Student: A tyrosine on one of this target's strands catches my eye, its ring able both to pack and to hydrogen bond. The target is a RelE/ParE family plasmid stabilization protein from Enterocloster asparagiformis, and the binder is a nanobody.

Target: MFKLDYAPRAMDDLARMKDFITSRHGADVAQKSLRRITTSARRLERFPEEGPSLAGLINISTDYRYLYVRPNYLFYRIEGNCVKIVRVLNEKQDIYNILFGLSTVTDEDPI

Starting nanobody: EVQLVESGGGLVQAGGSLRLSCVASGIDIRYTPMAWYRQPPGNERDWVATILGGSPRYADSVKGRFTVSRDNAKNTLYLQMNSLEPEDTATYYCWDDKDKIWGQGTLVTVSS

This is the structural model for those sequences.
């Protein structure tokens, strides 16, 4: 089985998501939403290639893959025998800019 | 089975406009990361635009001229192309990144 690891930014993403959902829909809904994400991530321990690769989607050389856990995307990469969760982003965010713009070079209008 | 069918290509004069359609079946385009690519004659496929999440992203060469949109009821992805230039001449493809499926393509020819 692959080792599952969350990057610090992914942990921050989950914390912000939890706070946002709690404020709008209550703690029970937030907990269920986070559990759906973490359950999907745990499947990657056995099926690390379940998520499609991003490389062909945007014509950028990248080893990122994603899972869609409505309404959020879970972005990860496979690094040796480790699955690293890089970010967890809502579908309405500027995902391309967040992942690849690095807010320093490729951003044309950072928000 | 996932299928993507592009249409709306044709011959247009420089400065003109065209709207391409990509009708999808076997997927829900609301929740599927998708993209437009184009292949100029004798060249490789070039990225044009991506829909991933709420905001589309565009190649620099088409920013401000091309707009991607969706009609969820028709399960259709659109590419509105304005201010067309001869260098926009290409076969345009839509792409389903989740399933790794290309459409058949639709030819756009921009005459000077």
């Amino acid at each position: 089985m692959f080792k599952l690891d969350y990057a610090p930014r992914a942990m921050d993403d989950l914390a912000r998501m939890k706070d946002f959902i709690t404020s709008r829909h209550g703690a029970d809904v937030a907990q269920k939403s986070l559990r759906r994400i973490t359950t999907s991530a745990r499947r990657l321990e056995r099926f690390p290639e379940e998520g499609p690769s991003l490389a062909g989607l945007i014509n950028i050389s990248t080893d990122y893959r994603y899972l869609y856990v409505r309404p959020n995307y879970l972005f990860y990469r496979i690094e040796g025998n480790c699955v690293k969760i890089v970010r967890v982003l809502n579908e309405k965010q500027d995902i391309y800019n967040i992942l690849f713009g690095l807010s320093t070079v490729t951003d044309e209008d950072p928000i | 089975e996932v299928q993507l069918v592009e249409s709306g290509g044709g011959l247009v004069q420089a400065g003109g406009s065209l709207r391409l359609s990509c009708v999808a079946s076997g997927i829900d385009i609301r929740y599927t990361p998708m993209a437009w690519y184009r292949q100029p004659p004798g060249n490789e496929r070039d990225w044009v635009a991506t829909i991933l999440g709420g905001s589309p992203r565009y190649a620099d060469s088409v920013k401000g001229r091309f707009t991607v949109s969706r009609d969820n009821a028709k399960n259709t992805l659109y590419l509105q192309m304005n201010s067309l230039e001869p260098e926009d001449t290409a076969t345009y493809y839509c792409w389903d990144d989740k399933d790794k499926i290309w459409g058949q393509g639709t030819l756009v020819t921009v005459s000077s």

Tutor: That is the target's Tyr66, numbering each chain sequentially rather than by an antibody scheme. Every structure and outcome here is a model's prediction, with no experimental measurement behind it. Each round edits the current lead, initially the starting nanobody. The model cannot place that design reliably, so its residues have no known contacts.

Student: Round one makes Leu52Tyr and Gly53Asn, both in the nanobody's CDR2.

Tutor: The pair is predicted to be harmful. The larger, more polar side chains bring no dependable pose, so contacts cannot explain it.

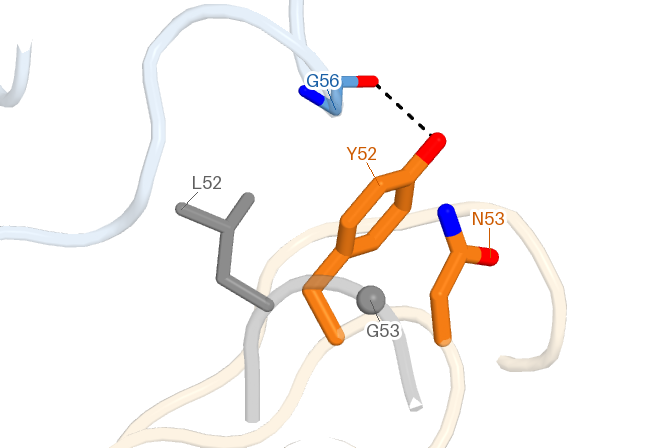
Leu52Tyr and Gly53Asn near target Gly56, with the old binder overlaid on the new pose, old side chains gray, new ones orange and target residues blue. Each close-up shows one of several predicted models, with close polar atoms joined by dashes; the description keeps to bonds found in a majority of the models.

Student: What about Ser55Leu in CDR2 with Asp97Val in CDR3?

Tutor: That design is less likely to bind, by the model. Two polar side chains become hydrophobic, and the placement stays uncertain.

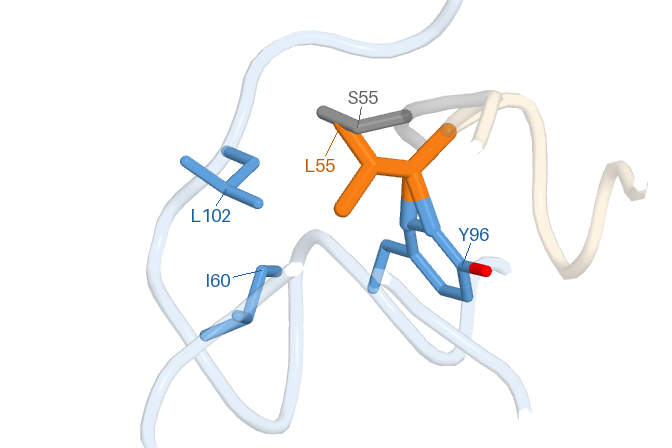
Ser55Leu with target Ile60, Tyr96 and Leu102, the old binder overlaid on the new pose.

Student: Round three pairs Gly54Pro in CDR2 with Asp97Tyr.

Tutor: The prediction is unfavorable. Proline restricts a backbone that glycine leaves flexible, but without a trustworthy pose I cannot blame either edit.

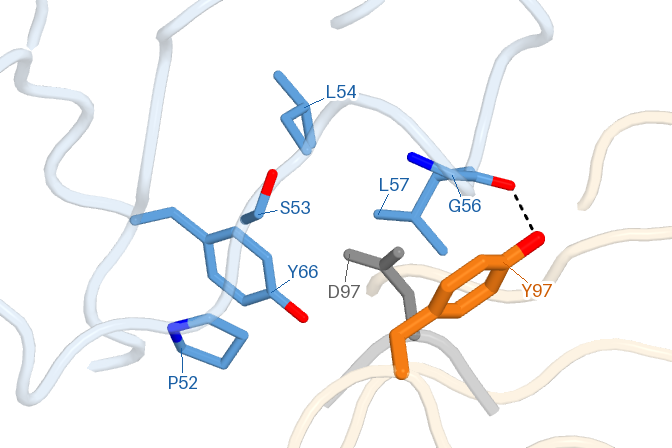
Asp97Tyr with target Pro52, Leu57 and Tyr66.

Student: Suppose Pro33Arg in CDR1 comes with Gly53Arg?

Tutor: Binding becomes less likely, by the model. The long, positively charged side chains find no convincing partners.

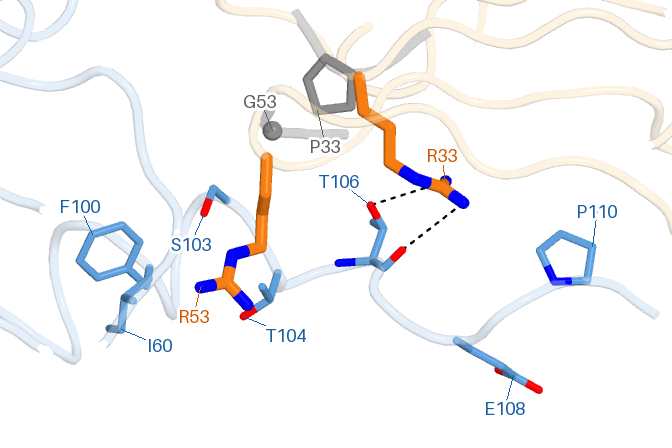
Pro33Arg and Gly53Arg with target Ile60, Phe100 and Glu108, the old binder overlaid on the new pose.

Student: Next come Tyr31Leu and Ala35Asp, both in CDR1.

Tutor: They are predicted to be harmful together. The loop loses a ring and gains a charge, and the docking remains unresolved.

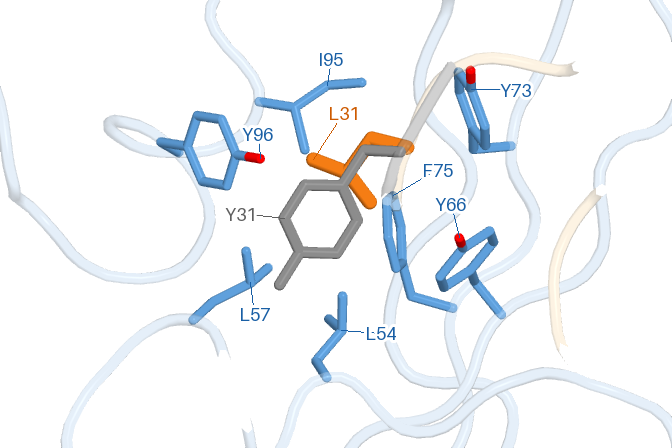
Tyr31Leu with target Leu57, Tyr66 and Tyr73, the old binder overlaid on the new pose.

Student: And Tyr31Leu with Arg57Asn in CDR2?

Tutor: This also falls below the starting design in the predictions, with no reliable interface to show why.

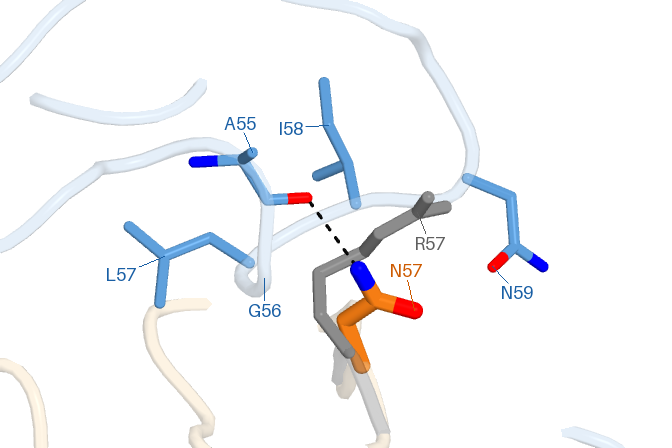
Arg57Asn with target Leu57, Ile58 and Asn59, the old binder overlaid on the new pose.

Student: Round seven tries Gly53Leu and Arg57Trp.

Tutor: The model rates it less likely to bind. Added hydrophobic bulk in CDR2 does not settle the nanobody anywhere.

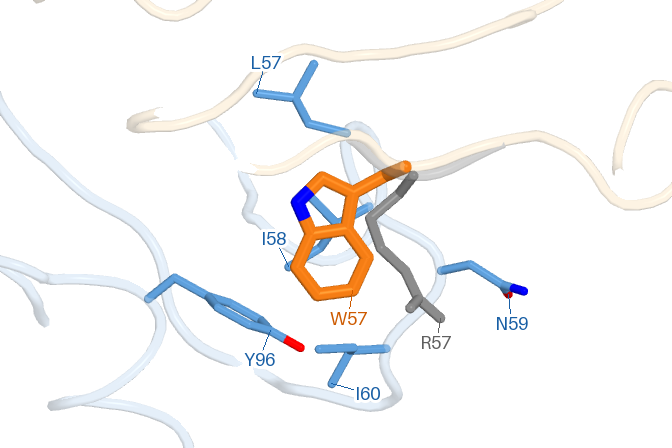
Arg57Trp with target Ile58, Ile60 and Tyr96, the old binder overlaid on the new pose.

Student: How do Arg57Gly and Asp97Gly fare?

Tutor: They are predicted to be harmless, but no better, so the current lead stands. With neither design placed confidently, this says little about what those charged side chains could offer.

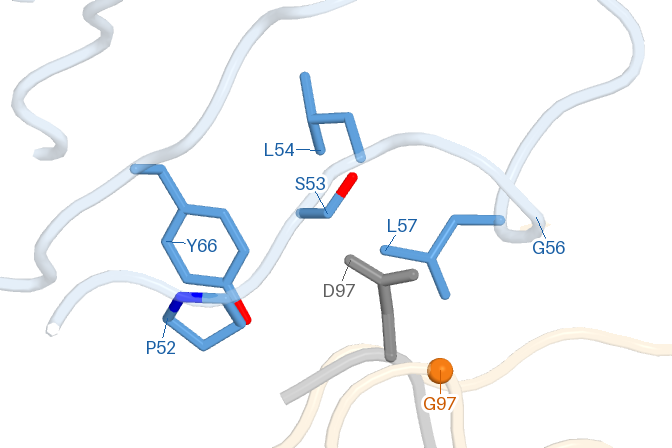
Asp97Gly with target Pro52, Leu57 and Tyr66.

Student: Round nine brings Tyr31Asp and Gly53Glu.

Tutor: Adding these negative charges is predicted to be harmful. The pose is too doubtful to point to any particular repulsion.

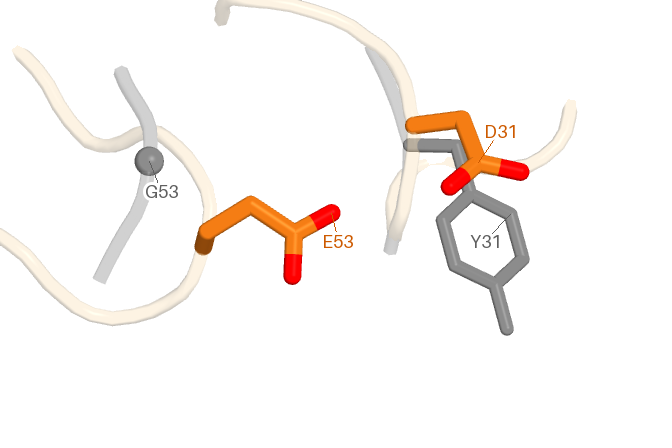
Tyr31Asp and Gly53Glu, the old binder overlaid on the new pose, with no target residue close enough to draw.

Student: What of Leu52Ile with Arg57Leu?

Tutor: By the model, the result is less likely to bind. One edit reshapes a hydrophobic side chain and the other removes a charge, yet no credible pose emerges.

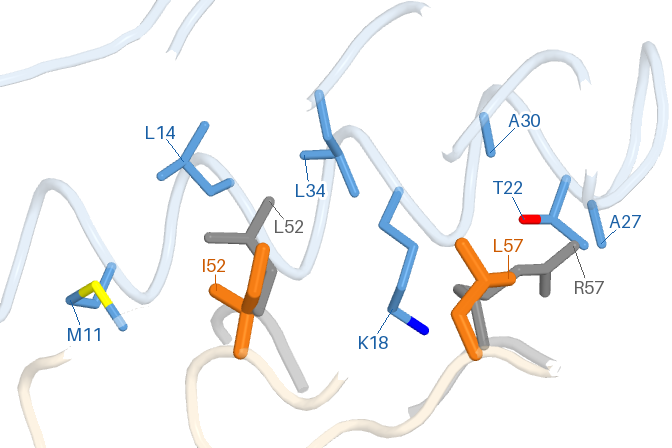
Leu52Ile and Arg57Leu with target Met11, Leu14 and Lys18, the old binder overlaid on the new pose.

Student: Round eleven combines Leu52Tyr with Gly53Ala.

Tutor: It is predicted to be harmful, again without a settled pose. Every design that replaces Gly53 has done worse, though each carries a second edit.

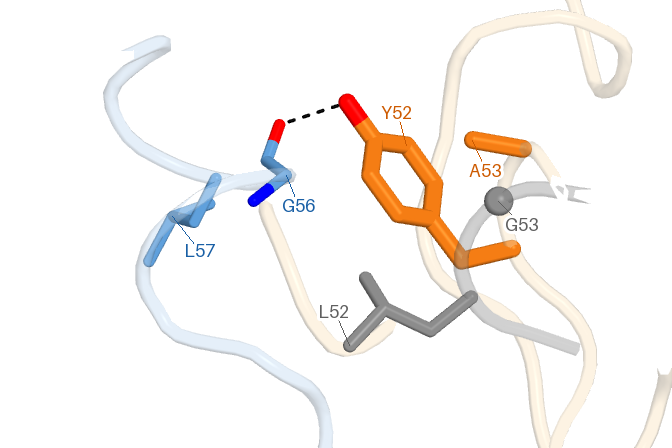
Leu52Tyr and Gly53Ala with target Gly56 and Leu57, the old binder overlaid on the new pose.

Student: Then there are Thr32Leu in CDR1 and Lys98Leu in CDR3.

Tutor: This pair is predicted to be helpful and becomes the current lead, now with a definite pose. The nanobody's Leu32 rests against the target's Tyr68, while Leu98 only grazes the target's Pro52, Tyr66 and Tyr68. Leucine plausibly suits this patch of rings better than a small polar threonine or a charged lysine. Leu32 makes the fuller contact, but the edits arrive together and share the credit.

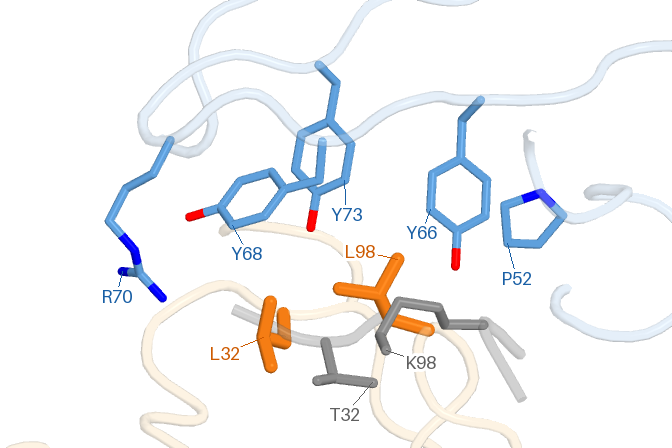
Thr32Leu and Lys98Leu with target Pro52, Tyr66 and Tyr68.

Student: On that design, round thirteen makes Gly54Ser and, in CDR3, Lys100Arg. What do the old residues touch?

Tutor: Gly54 forms a backbone-to-backbone hydrogen bond with the target's Glu91, and Lys100 just brushes the target's Pro52. The edits are predicted to be harmless, with no gain, and are not kept. Ser54 preserves that bond and adds others to the backbone of the target's Glu91 and Lys92, while Arg100 stays marginal. The nanobody's Leu98 now leans on target Tyr66, but its Pro33 slips off target Leu57. The gains and losses may cancel.

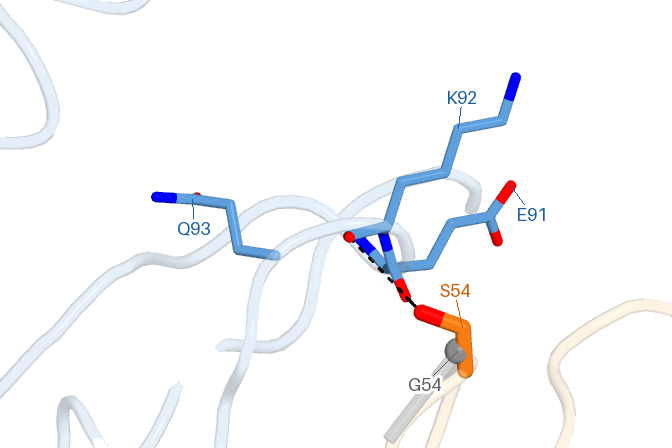
Gly54Ser with target Glu91, Lys92 and Gln93.

Student: What if Lys100Arg is paired with Asp97Asn?

Tutor: Asp97 lies against the target's Leu57 and hydrogen bonds to its Tyr66; Lys100 has only that light touch on Pro52. The model finds binding about as likely as before, so the current lead stays. Asn97 keeps both contacts and also packs against Tyr66, suggesting that the hydrogen bond needs no charge. Arg100 bonds to the backbone of target Glu50 and Gly51, but approaches the similarly charged target Arg65.

Elsewhere, the nanobody's Leu98 gains a backbone hydrogen bond to target Tyr66, its Leu52 leaves target Tyr73, and its Arg57 loses a bond to the backbone of target Ile58. It looks like an even trade.

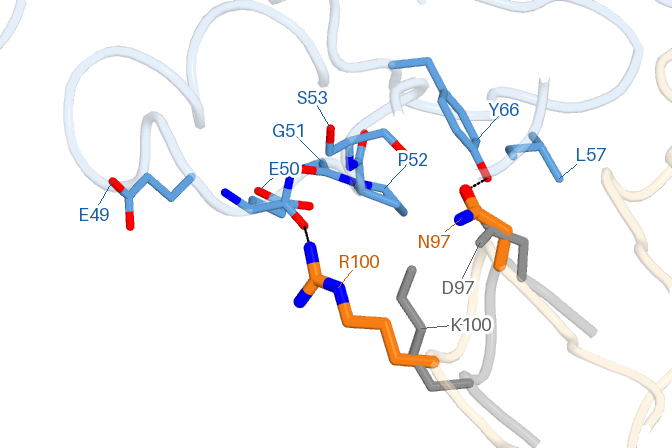
Asp97Asn and Lys100Arg with target Glu50, Gly51, Leu57 and Tyr66.

Student: Round fifteen makes Pro33Gly and Leu52Phe.

Tutor: Pro33 nestles against the target's Leu57, Tyr66 and Tyr73, and the nanobody's Leu52 against the target's Tyr73, Phe75 and Ile95. The change is predicted to be very harmful, and the model can no longer place the nanobody reliably. Glycine gives up proline's packing surface and rigidity, while phenylalanine may be too bulky for its spot. Either could be responsible, and neither is kept.

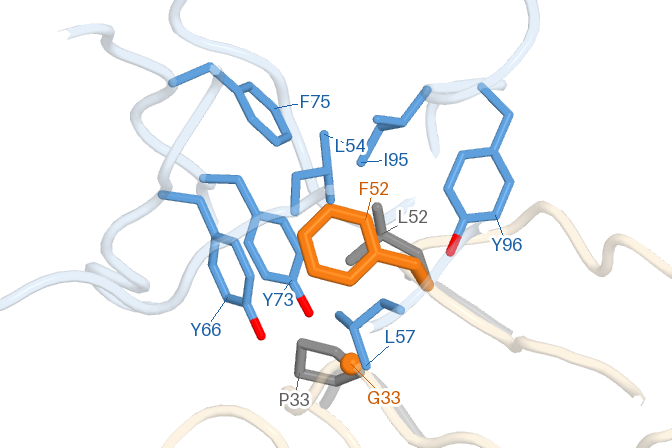
Pro33Gly and Leu52Phe with target Leu57, Tyr66, Tyr73, Phe75 and Ile95.

Student: And Leu32Glu with Arg57Leu?

Tutor: Leu32 sits on the target's Tyr68. The nanobody's Arg57 hydrogen bonds to the backbone of target Ile58 and lies along target Ile60 and Tyr96. This variant is far less likely to bind, by the model, and is dropped. Its pose becomes uncertain. Glutamate probably makes a poor partner for the tyrosine ring, and a leucine side chain cannot supply arginine's hydrogen bond, but the effects cannot be separated.

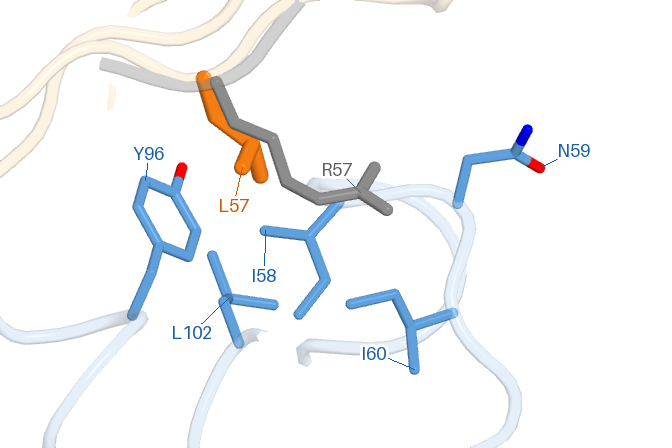
Arg57Leu with target Ile58, Ile60 and Tyr96, the variant overlaid on the earlier design's pose.

Student: Round seventeen takes Arg30Ser in CDR1 with Gly54Ser.

Tutor: Arg30 hydrogen bonds through its backbone to the target's Arg70, which also puts two positive charges close together. Gly54 has its backbone bond to target Glu91. The pair is predicted to be helpful, giving a new current lead. Ser30 only skims the target's Tyr68, Arg70 and Glu91, and Ser54 skims its Glu91, Lys92 and Gln93.

Since the design improves despite losing those hydrogen bonds, relief of charge repulsion is a reasonable inference. Gly54Ser brought no gain alongside Lys100Arg, which fits that reading without isolating Arg30Ser.

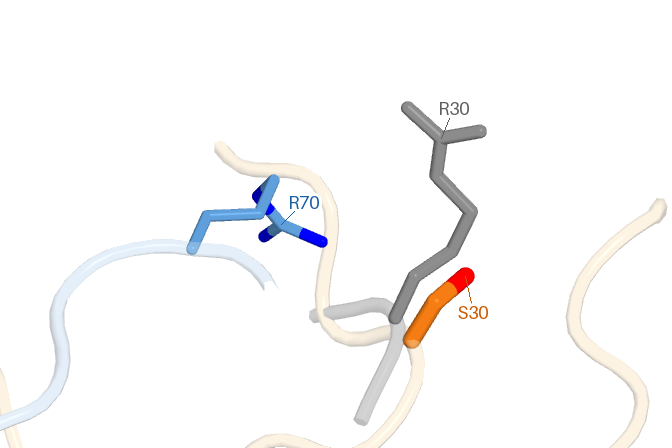
Arg30Ser with target Arg70.

Student: From there, what do Pro33Gly and Arg57Ser do?

Tutor: Pro33 still contacts the target's Leu57, Tyr66 and Tyr73. The nanobody's Arg57 bonds to the backbone of target Ile58 and packs along Ile58, Ile60 and Tyr96. The predicted harm is large, so the current lead holds. No dependable pose survives, perhaps because both replacements remove packing surface. Both designs carrying Pro33Gly fall sharply, which casts suspicion on it, though it never appears alone.

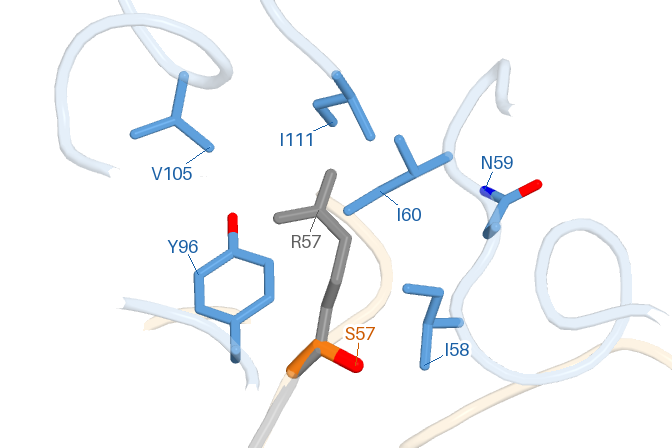
Arg57Ser with target Ile58, Ile60 and Tyr96, the variant overlaid on the earlier design's pose.

Student: Round nineteen makes Leu52Ile and Arg57Asn.

Tutor: The nanobody's Leu52 touches the target's Tyr73, Phe75 and Ile95, and its Arg57 has the contacts I just described. The edited design is more likely to bind, by the model, and takes over as the current lead. Ile52 keeps target Tyr73 and Ile95. Asn57 packs against target Ile58 and Tyr96, without the backbone bond.

The surroundings shift too. In the framework, the nanobody's Tyr37 gains a hydrogen bond to the backbone of target Gly56, and its Trp47 settles on target Leu57. Its Ser55 now packs against target Asp94. Meanwhile its Asp28 loses a backbone bond to target Arg70, its Pro33 leaves target Leu57, and its Thr50 leaves target Ile58.

The more compact side chains may let the framework sit closer. Each edit appeared earlier in a worse design, with a different partner and no established pose, so any benefit seems to depend on context.

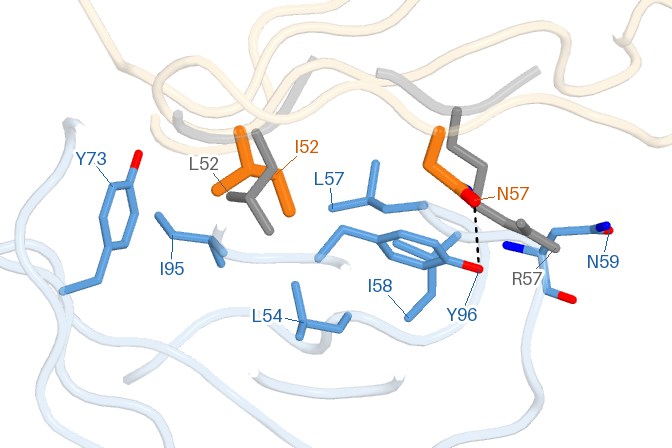
Leu52Ile and Arg57Asn with target Ile58, Tyr73, Ile95 and Tyr96.

Student: Which design is best overall?

Tutor: That one, carrying Arg30Ser, Thr32Leu, Leu52Ile, Gly54Ser, Arg57Asn and Lys98Leu. It is far more likely to bind than the start, by the model, and its interface is predicted with confidence.

Final nanobody: EVQLVESGGGLVQAGGSLRLSCVASGIDISYLPMAWYRQPPGNERDWVATIIGSSPNYADSVKGRFTVSRDNAKNTLYLQMNSLEPEDTATYYCWDDLDKIWGQGTLVTVSS

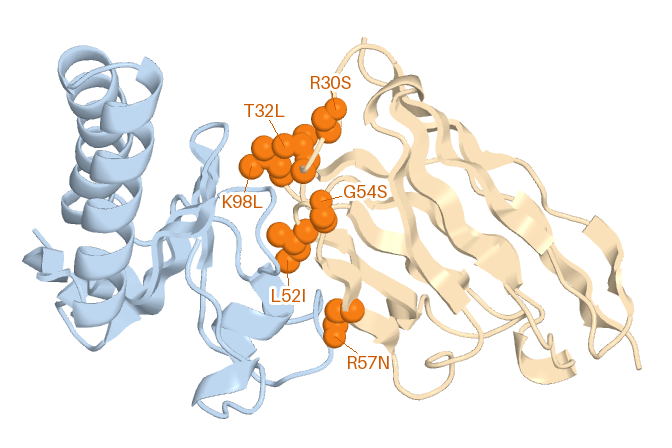
The whole final complex, with the target pale blue, the binder pale orange and side chains that differ from the start as orange spheres.

Student: So what does this target want from a binder?

Tutor: The predictions favor nonpolar side chains against its strand tyrosines: the binder's Leu32 on Tyr68, Pro33 on Tyr66 and Tyr73, and Ile52 on Tyr73 and the helical Ile95. The binder's Tyr31 adds a backbone bond to target Tyr73 and packs against target Glu91 and Lys92. Position 97 suits aspartate or asparagine, either able to hydrogen bond to target Tyr66.

The target's loop from Gly56 to Asn59 is modelled as taking both packing and hydrogen bonds. The binder's Tyr37, Trp47 and Thr50 bond to its backbone, the latter two also cover target Leu57, and the binder's Asp60 bonds to target Asn59. Compact polar residues suit the neighboring stretch, with the binder's Ser55 bonding to target Asp94 and the backbone of Ile95 and Tyr96, and its Asn57 resting on target Ile58 and Tyr96.

With the caution that every edit comes in a pair, the predictions favor avoiding positive charge near target Arg70 and, on the binder, negative charge at 32, glycine at 33, an aromatic ring at 52 and replacement of Gly53.